# Reading the binder-facing surface of a DUF1854 domain, one mutation at a time

Start with L60 on the target. It is a greasy leucine on a strand, flanked by the polar H58 and S59 on one side and G61 and T62 on the other, so a binder has to satisfy oil and water within a few residues. The target is a DUF1854 domain-containing protein from Verrucomicrobiota; "DUF" marks a domain of unknown function.

Target sequence: MAEALPVDLHLSVDKLTGWEPEPTVVVLKTSEDWVLVHRLDDGFFTDGYVAMRRSLIHSLGTTRHDAFRKRVMQEEKRWPQVIRAPAIDLKNTAAVLRSIQQRRQFAIVLRETVSEWHSIHCRIEQITDTDATLLGFDGAGKWQRRPLRVDLDEITRVVFGSRYLKVYEKYA

The binder was an 82-residue minibinder that met this surface with two helices.

Starting binder sequence: DLLRRMLEALEAQHDIERGYREAVEAGEPAFSYDGEPVEVPADGDTLRVALSGTLRSDEDLQALRAQRRALLDAYFEAVRAR

This is the structural model for those sequences.
């Protein structure tokens, strides 16, 4: 994985005054419609992965701070793991969800074209060619009584493998 | 090296758009910028990314955005190919 670099994502393109802070990531792989990234935190460590639609990405940037992050992680001998892509099939939305389900990981599913702030913290149950059934959980680790059915075309981002989600995978 | 140059060009174009937006908010008629152009492979050809010029209108901004989209796509295709 020569030439992989930390980058800052710029995800909102509609309003400059409404521009949100963008996360720092390492781009692991892409497809025609999807990008898989490894999230970086403020402490020079990773925290989970995101599969997201390429259309959600307005631009990318890099700074001297991103170069320093890479240097630190290289000197700490963590860079090979940072740039290693999990086995996620980016062919289409169903493939992304099936890959996460096969890994037995929970997810945070976002539908930013429908709701800017509505995230679904869930276990992925059923996946068809057109929709997914997601069993939600709350902050106390309680499962929702009924799964939520979502249209695959509405899904814009899927977060998995974060420290947050790993707690619920173990104790929920 | 190529991925780094693409990222630097993308960052420069983002900064150009931000500068124009700030100029418009301040009531200024135009925003000028001056940088070295970048040539990158794209779609079996060469994409020329102009990093010098002046933005005076929404049409100029849309042209900048179209060029950035092409550069971003070239970046993702370069990542995909390695």

Every structure and outcome here was computed, with changes in binding judged by a structure prediction model and never at the bench. Whether any of these designs really binds is unknown.

In the starting model, binder L7, L10, L72, Y75 and F76 all met target L60. Binder F76 also reached T30, V35, R54 and I57, while D73 and E77 formed salt bridges with target R54. Each candidate below was built on the incumbent, meaning the best design up to that point.

## The F76 pocket and the helix edges

The first candidate combined L to K at position 7 with F to Y at position 76. Once both mutations were made, the interaction with the target was predicted to be severely undermined, so the starting design stayed the incumbent. L7 had rested against target L5, V7 and L60, and F76 sat in its mostly greasy pocket. The model found no dependable placement for the variant. My inference is that a charge at 7 and a hydroxyl at 76 both suit oily surroundings poorly, though the pair can't be separated.

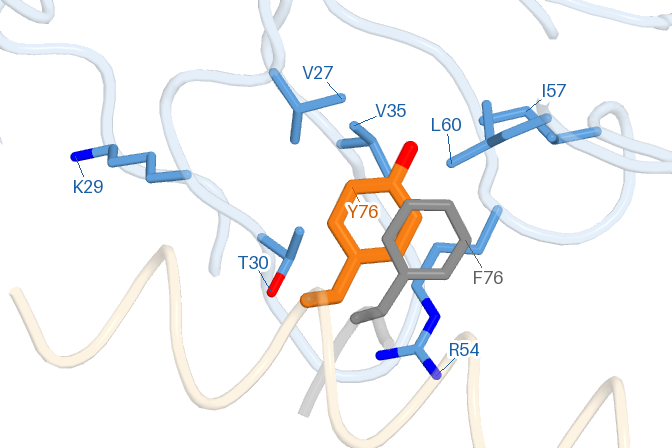
F to Y at position 76, laid onto the earlier design's pose, with the old side chain gray, the new one orange and target residues V27, K29, T30, V35, R54, I57 and L60 blue. Each close-up shows one of several predicted models, with close polar atoms joined by dashes; the discussion ignores those that don't recur across predictions.

Next came F to I at position 76 with R to K at position 82. Per the model, the pair probably impaired recognition of the target, again by a wide margin, and it was dropped. Isoleucine is greasy but has no aromatic ring, which may be what the pocket missed. R82 had only grazed the target's first residues and V27 and L28, and its replacement kept the positive charge. The variant had no trustworthy pose to compare.

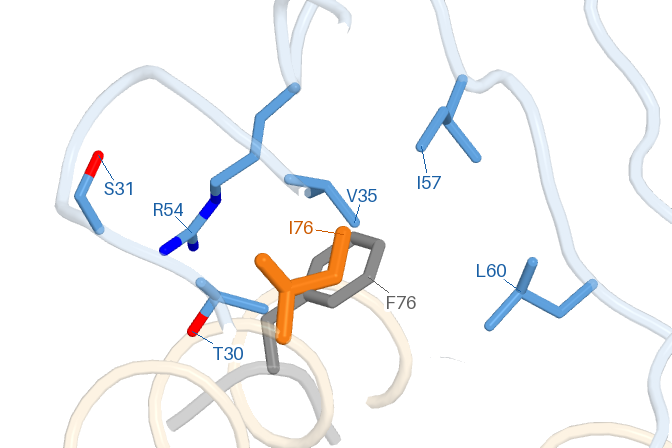
F to I at position 76, laid onto the earlier design's pose, with target residues T30, S31, V35, R54, I57 and L60.

The following candidate carried one mutation, R to Y at position 80. It probably impaired binding, with a large predicted drop, and the incumbent stood. R80 had touched only target S31, and tyrosine's position was not modelled reliably. The swap traded a positive charge for an aromatic ring, but that small contact doesn't explain so large a loss.

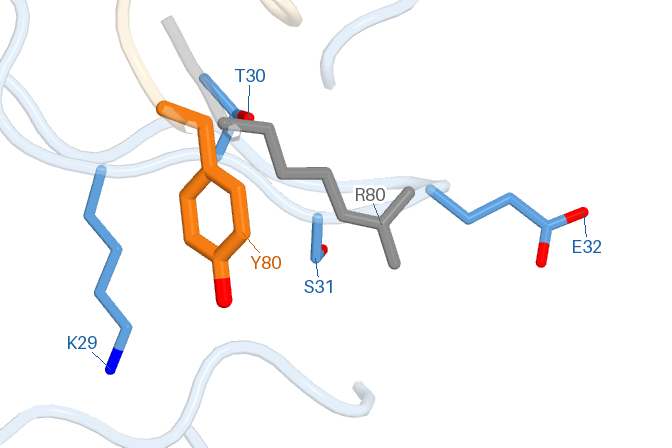
R to Y at position 80, with target residues K29, T30, S31 and E32.

Then E to S at position 17, also alone. If I had to sum up its predicted effect in a word, it'd be worse, and heavily so; it was not kept. E17 had made only light contact with target H58, and the variant gave no reliable pose. Losing a negative charge beside a histidine may have hurt, but the contacts alone don't account for the size of the drop.

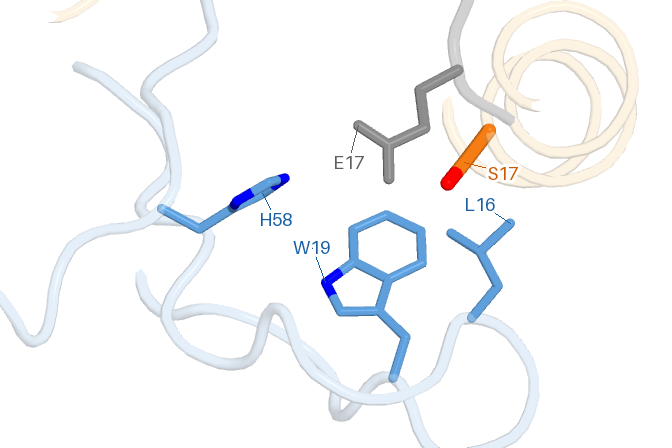
E to S at position 17, laid onto the earlier design's pose, with target residues L16, W19 and H58.

## Helix 1 along the L60 strand, and V79 across from it

This candidate made three changes: L to I at position 7, H to Y at position 14 and A to R at position 81. Together they were expected to raise affinity for the target, and the triple mutant became the incumbent. I7 kept L5, V7 and L60 and added G61 and T62. Y14 held on to target H10 and gained H58 and S59, plausibly because its aromatic ring offers more surface. R81 had no steady contact. The gains came despite losing E77's salt bridge with R54, F76's contact with L60 and R80's with S31. No single mutation can take the credit.

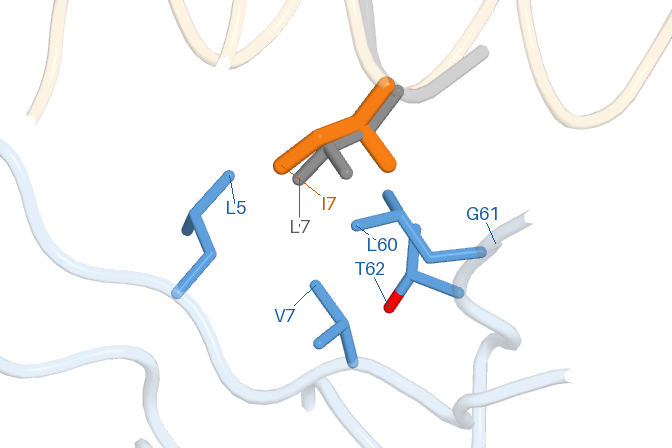
L to I at position 7, with target residues L5, V7, L60, G61 and T62.

On that new background, V to D at position 79 was tried alone. Once it was made, the interaction with the target was predicted to be profoundly undermined, and the mutation was discarded. V79 had nestled against target V27 and T30. The aspartate had no dependable pose, but a negative charge in place of a greasy side chain next to V27 is a likely culprit.

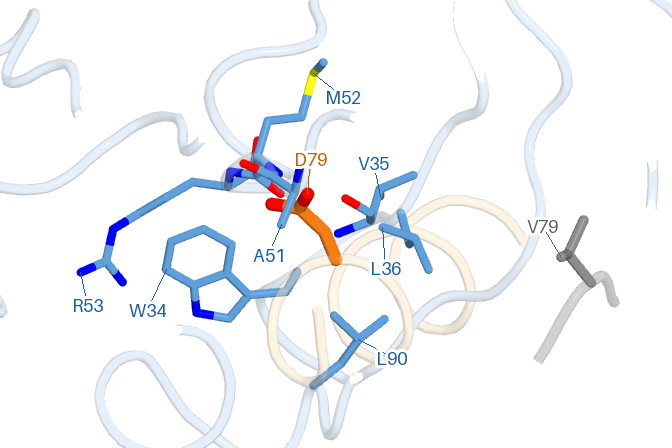
V to D at position 79, laid onto the earlier design's pose, with target residues W34, V35, L36, A51, M52, R53 and L90.

L to A at position 10 was another single mutation. Per the model, it probably impaired recognition of the target, and badly, so the incumbent was unchanged. L10 had pressed against L60. Alanine is still nonpolar but much smaller, so the likely loss was greasy bulk, although the variant's own contacts couldn't be read with confidence.

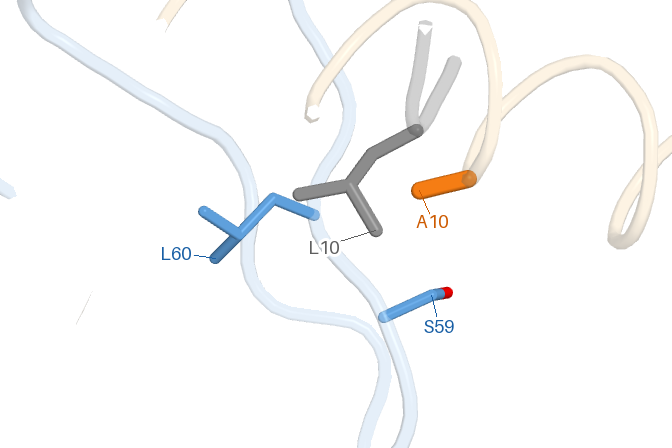
L to A at position 10, with target residues S59 and L60.

## Helix 2 and its tail

The next candidate joined R to L at position 65, F to E at position 76 and R to Q at position 82. The set probably impaired binding, with a very large predicted loss, and was rejected. R65 had no steady contact and R82 only brushed M1 and A2, whereas F76 was lodged among T30, V35, R54 and I57. Putting a charge in that pocket is the likeliest problem, but the three were never separated and no pose was reliable.

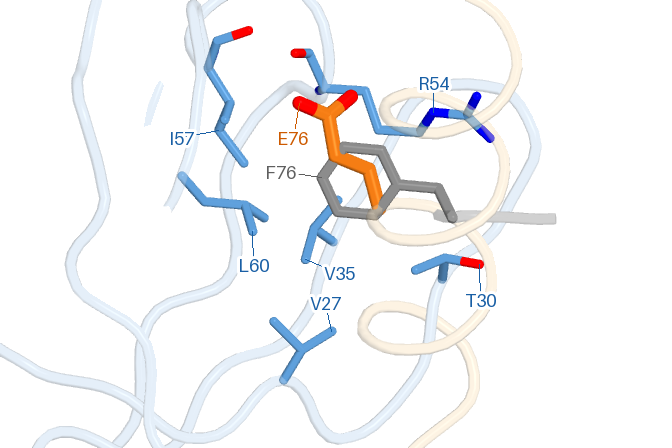
F to E at position 76, laid onto the earlier design's pose, with target residues V27, T30, V35, R54, I57 and L60.

L to V at position 72 then came with R to Y at position 80. Summed up in a word, the pair was worse by prediction, though less drastically, and it was not carried forward. V72 made only loose contact with I57, H58 and S59, where leucine had been firmly against I57, H58 and L60. Y80 did find K29 and T30. F76 gained V27 and L60, but its backbone hydrogen bond to T30 disappeared, as did V79's contact with T30. The smaller side chain at 72 probably cost greasy contact.

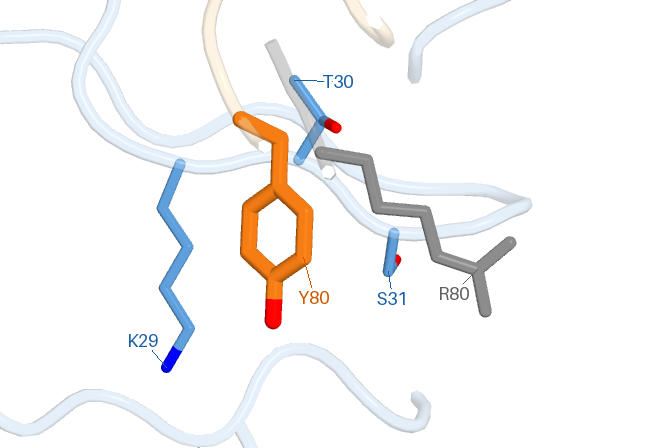
R to Y at position 80, with target residues K29, T30 and S31.

## Position 7 and the binder's two ends

I to A at position 7 was tested alone. In the binder, it was expected to raise affinity for the target, and it became the new incumbent. That is surprising on contacts: A7 kept only T62 of the five residues I7 had touched. Nearby, E8 reached T62, L72 reached S59 and F76 regained L60, while R69 lost a hydrogen bond to the backbone of I57. A smaller side chain may have let the neighbors settle better, but that is a tentative reading.

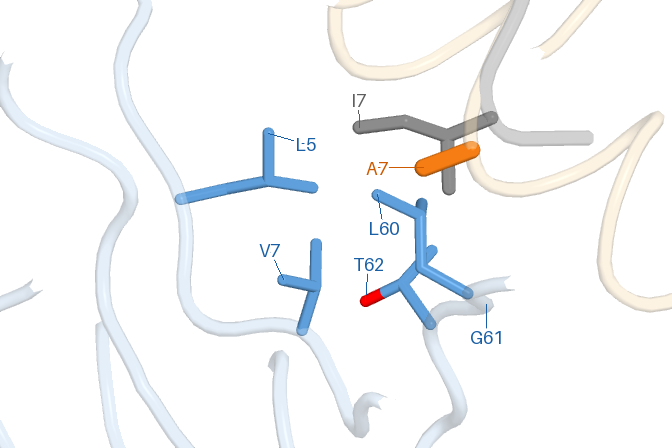
I to A at position 7, with target residues L5, V7, L60, G61 and T62.

With alanine now at 7, a candidate paired L to A at position 3 with R to L at position 82. Once both were made, the interaction with the target was predicted to be greatly undermined, so the incumbent held. A3 still grazed E3 and L5 but no longer A4, L82 gained firmer contact with M1 and A2, and L72 lost I57. Those shifts don't explain such a steep fall.

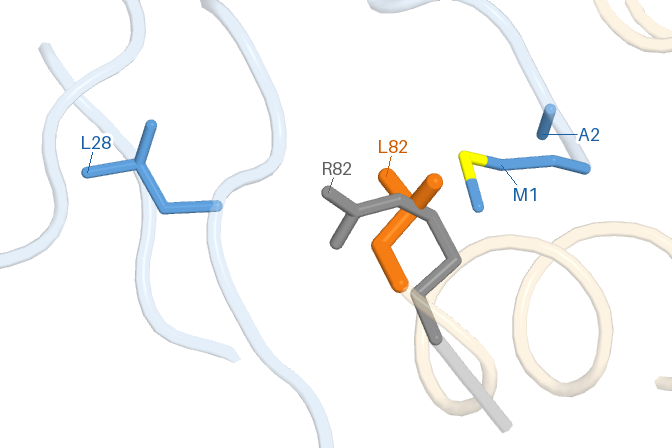
R to L at position 82, with target residues M1, A2 and L28.

D to A at position 1 came with V to M at position 79. Per the model, the pair probably impaired recognition of the target, and it was set aside. The backbone hydrogen bond from D1 to target E3 vanished. M79 kept V27 and picked up L28 but let go of K29 and T30, and E8 lost T62. Methionine's longer, more flexible chain may fit less neatly, though either mutation could be responsible.

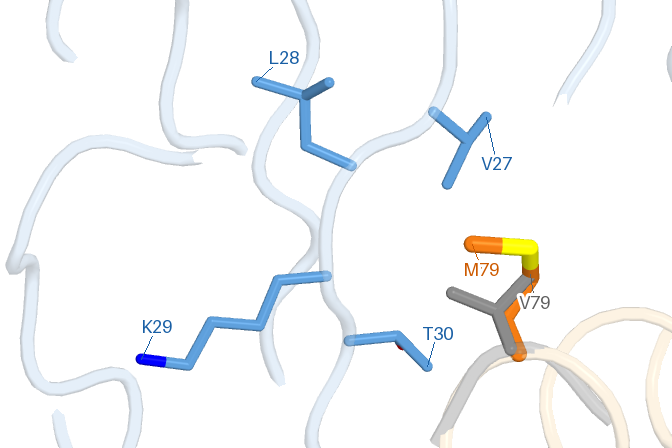
V to M at position 79, with target residues V27, L28, K29 and T30.

V to I at position 79 was then joined to R to Q at position 82. The pair probably made no difference to binding, by prediction, so the incumbent was retained. I79 touched the same V27, K29 and T30 as valine, as might be expected from two similar greasy side chains. Q82 settled on M1, while L72 lost I57 and S59.

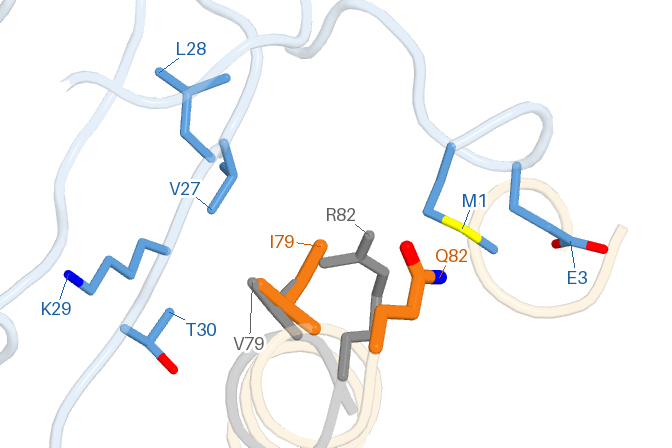
V to I at position 79 and R to Q at position 82, with target residues M1, E3, V27, L28, K29 and T30.

## From G61 back to H58

Three mutations came together next: E to D at position 11, E to A at position 77 and V to A at position 79. In a word, the predicted result was worse, by a wide margin, and none was kept. E11 had lain against G61 and V79 against V27, K29 and T30, while E77 had no steady contact. D11 is shorter and A79 smaller, so lost reach or bulk is plausible, but no reliable pose shows which mattered.

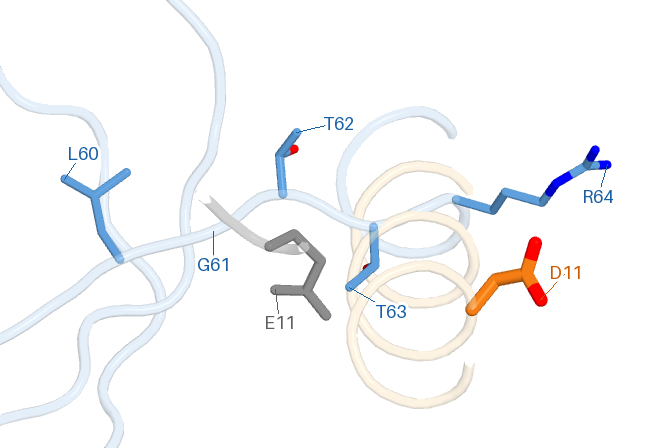
E to D at position 11, laid onto the earlier design's pose, with target residues L60, G61, T62, T63 and R64.

E to Y at position 8 was combined with F to Y at position 76. In the binder, the pair was expected to lower affinity for the target dramatically, and the incumbent survived. E8 had touched T62, and F76 filled its pocket from V27 to L60. Again the variant lacked a dependable pose; the added hydroxyl at 76 is a reasonable suspect, with E8's lost charge another.

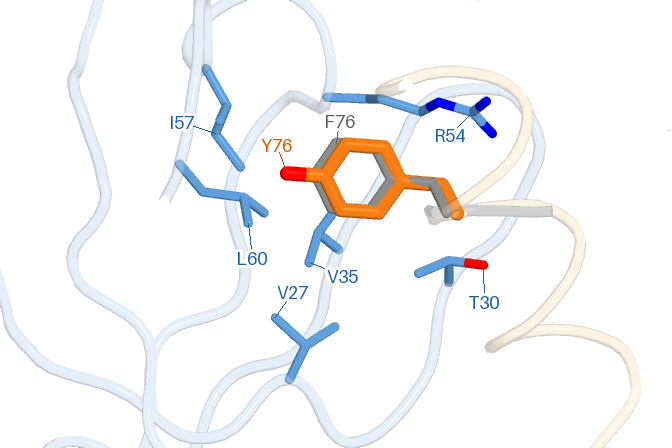
F to Y at position 76, laid onto the earlier design's pose, with target residues V27, T30, V35, R54, I57 and L60.

Another pair was L to I at position 10 and Y to F at position 75. Once these were made, the interaction with the target was predicted to be undermined, and neither was adopted. I10 added S59 to L60, and F75 added V27 to L60. E11, R68 and R69 even gained hydrogen bonds to the backbones of T62, H58 and I57. Against that, E8 lost T62 and F76 lost L60. The contact tally doesn't explain the decline.

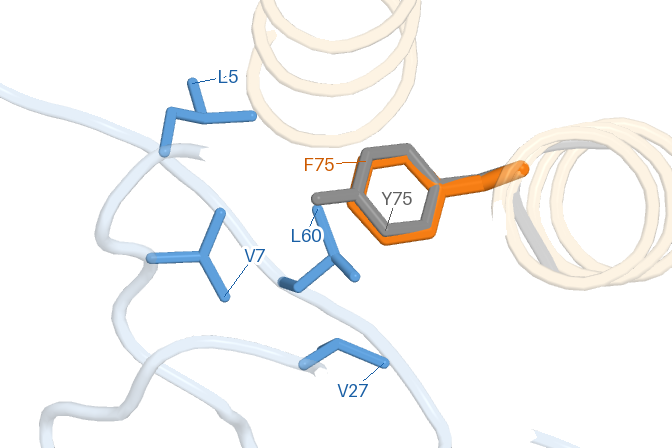
Y to F at position 75, with target residues L5, V7, V27 and L60.

Q to L at position 13 was tried with R to S at position 68. Per the model, the pair probably enhanced recognition of the target, and it replaced the incumbent. Neither L13 nor the original glutamine had a steady contact, and S68 only skimmed S59. The gains were next door: Y14 reached H58 and E17 formed a hydrogen bond with it, while L72 lost S59. Swapping a long, charged arginine for a small serine may have eased access to H58, but the two mutations weren't isolated.

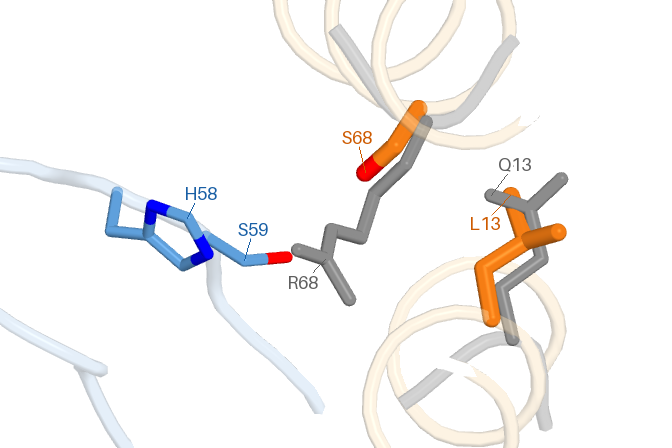
R to S at position 68 and Q to L at position 13, with target residues H58 and S59.

That candidate was the overall best, predicted to be far better than the starting design and with a confidently modelled interface. It differed from the start by L7A, Q13L, H14Y, R68S and A81R.

Final binder sequence: DLLRRMAEALEALYDIERGYREAVEAGEPAFSYDGEPVEVPADGDTLRVALSGTLRSDEDLQALRAQSRALLDAYFEAVRRR

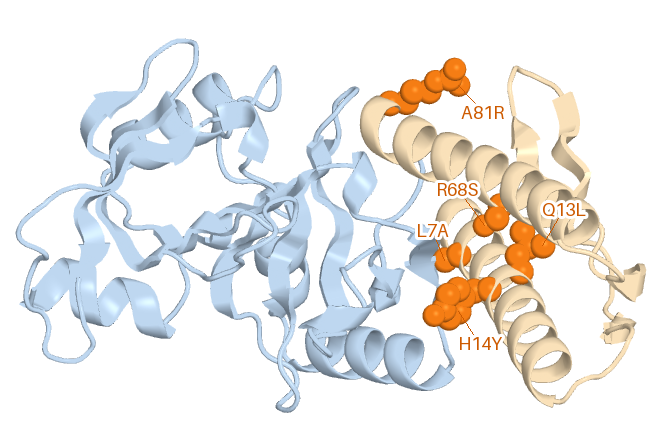
The whole final complex, with the target pale blue, the binder pale orange and the side chains that differ from the start shown as orange spheres.

## What this target wants from a binder

The predictions favor phenylalanine at binder position 76, set among target V27, T30, V35, R54, I57 and L60. Tyrosine, isoleucine and glutamate all came with large predicted losses, though always alongside other mutations. Position 10 favors leucine against L60: alanine alone was much worse, and isoleucine was worse in a pair. Position 79 favors a compact, branched greasy side chain near V27 and T30. Valine and isoleucine looked interchangeable, aspartate alone was very damaging, and methionine and alanine appeared only in losing combinations.

Around H58, the predictions favor keeping glutamate at 17 and are compatible with tyrosine at 14 and serine at 68. Arginine at 80 is worth keeping, since tyrosine alone lost heavily even though the contacts don't say why. D73 kept its salt bridge with R54 in the final model, whereas E77's proved dispensable there.

Position 7 is the caution against counting contacts: alanine beat isoleucine while touching less. So fill the pocket at 76, keep greasy bulk at 10, avoid charge at 79, and don't assume that a bigger side chain is a better one.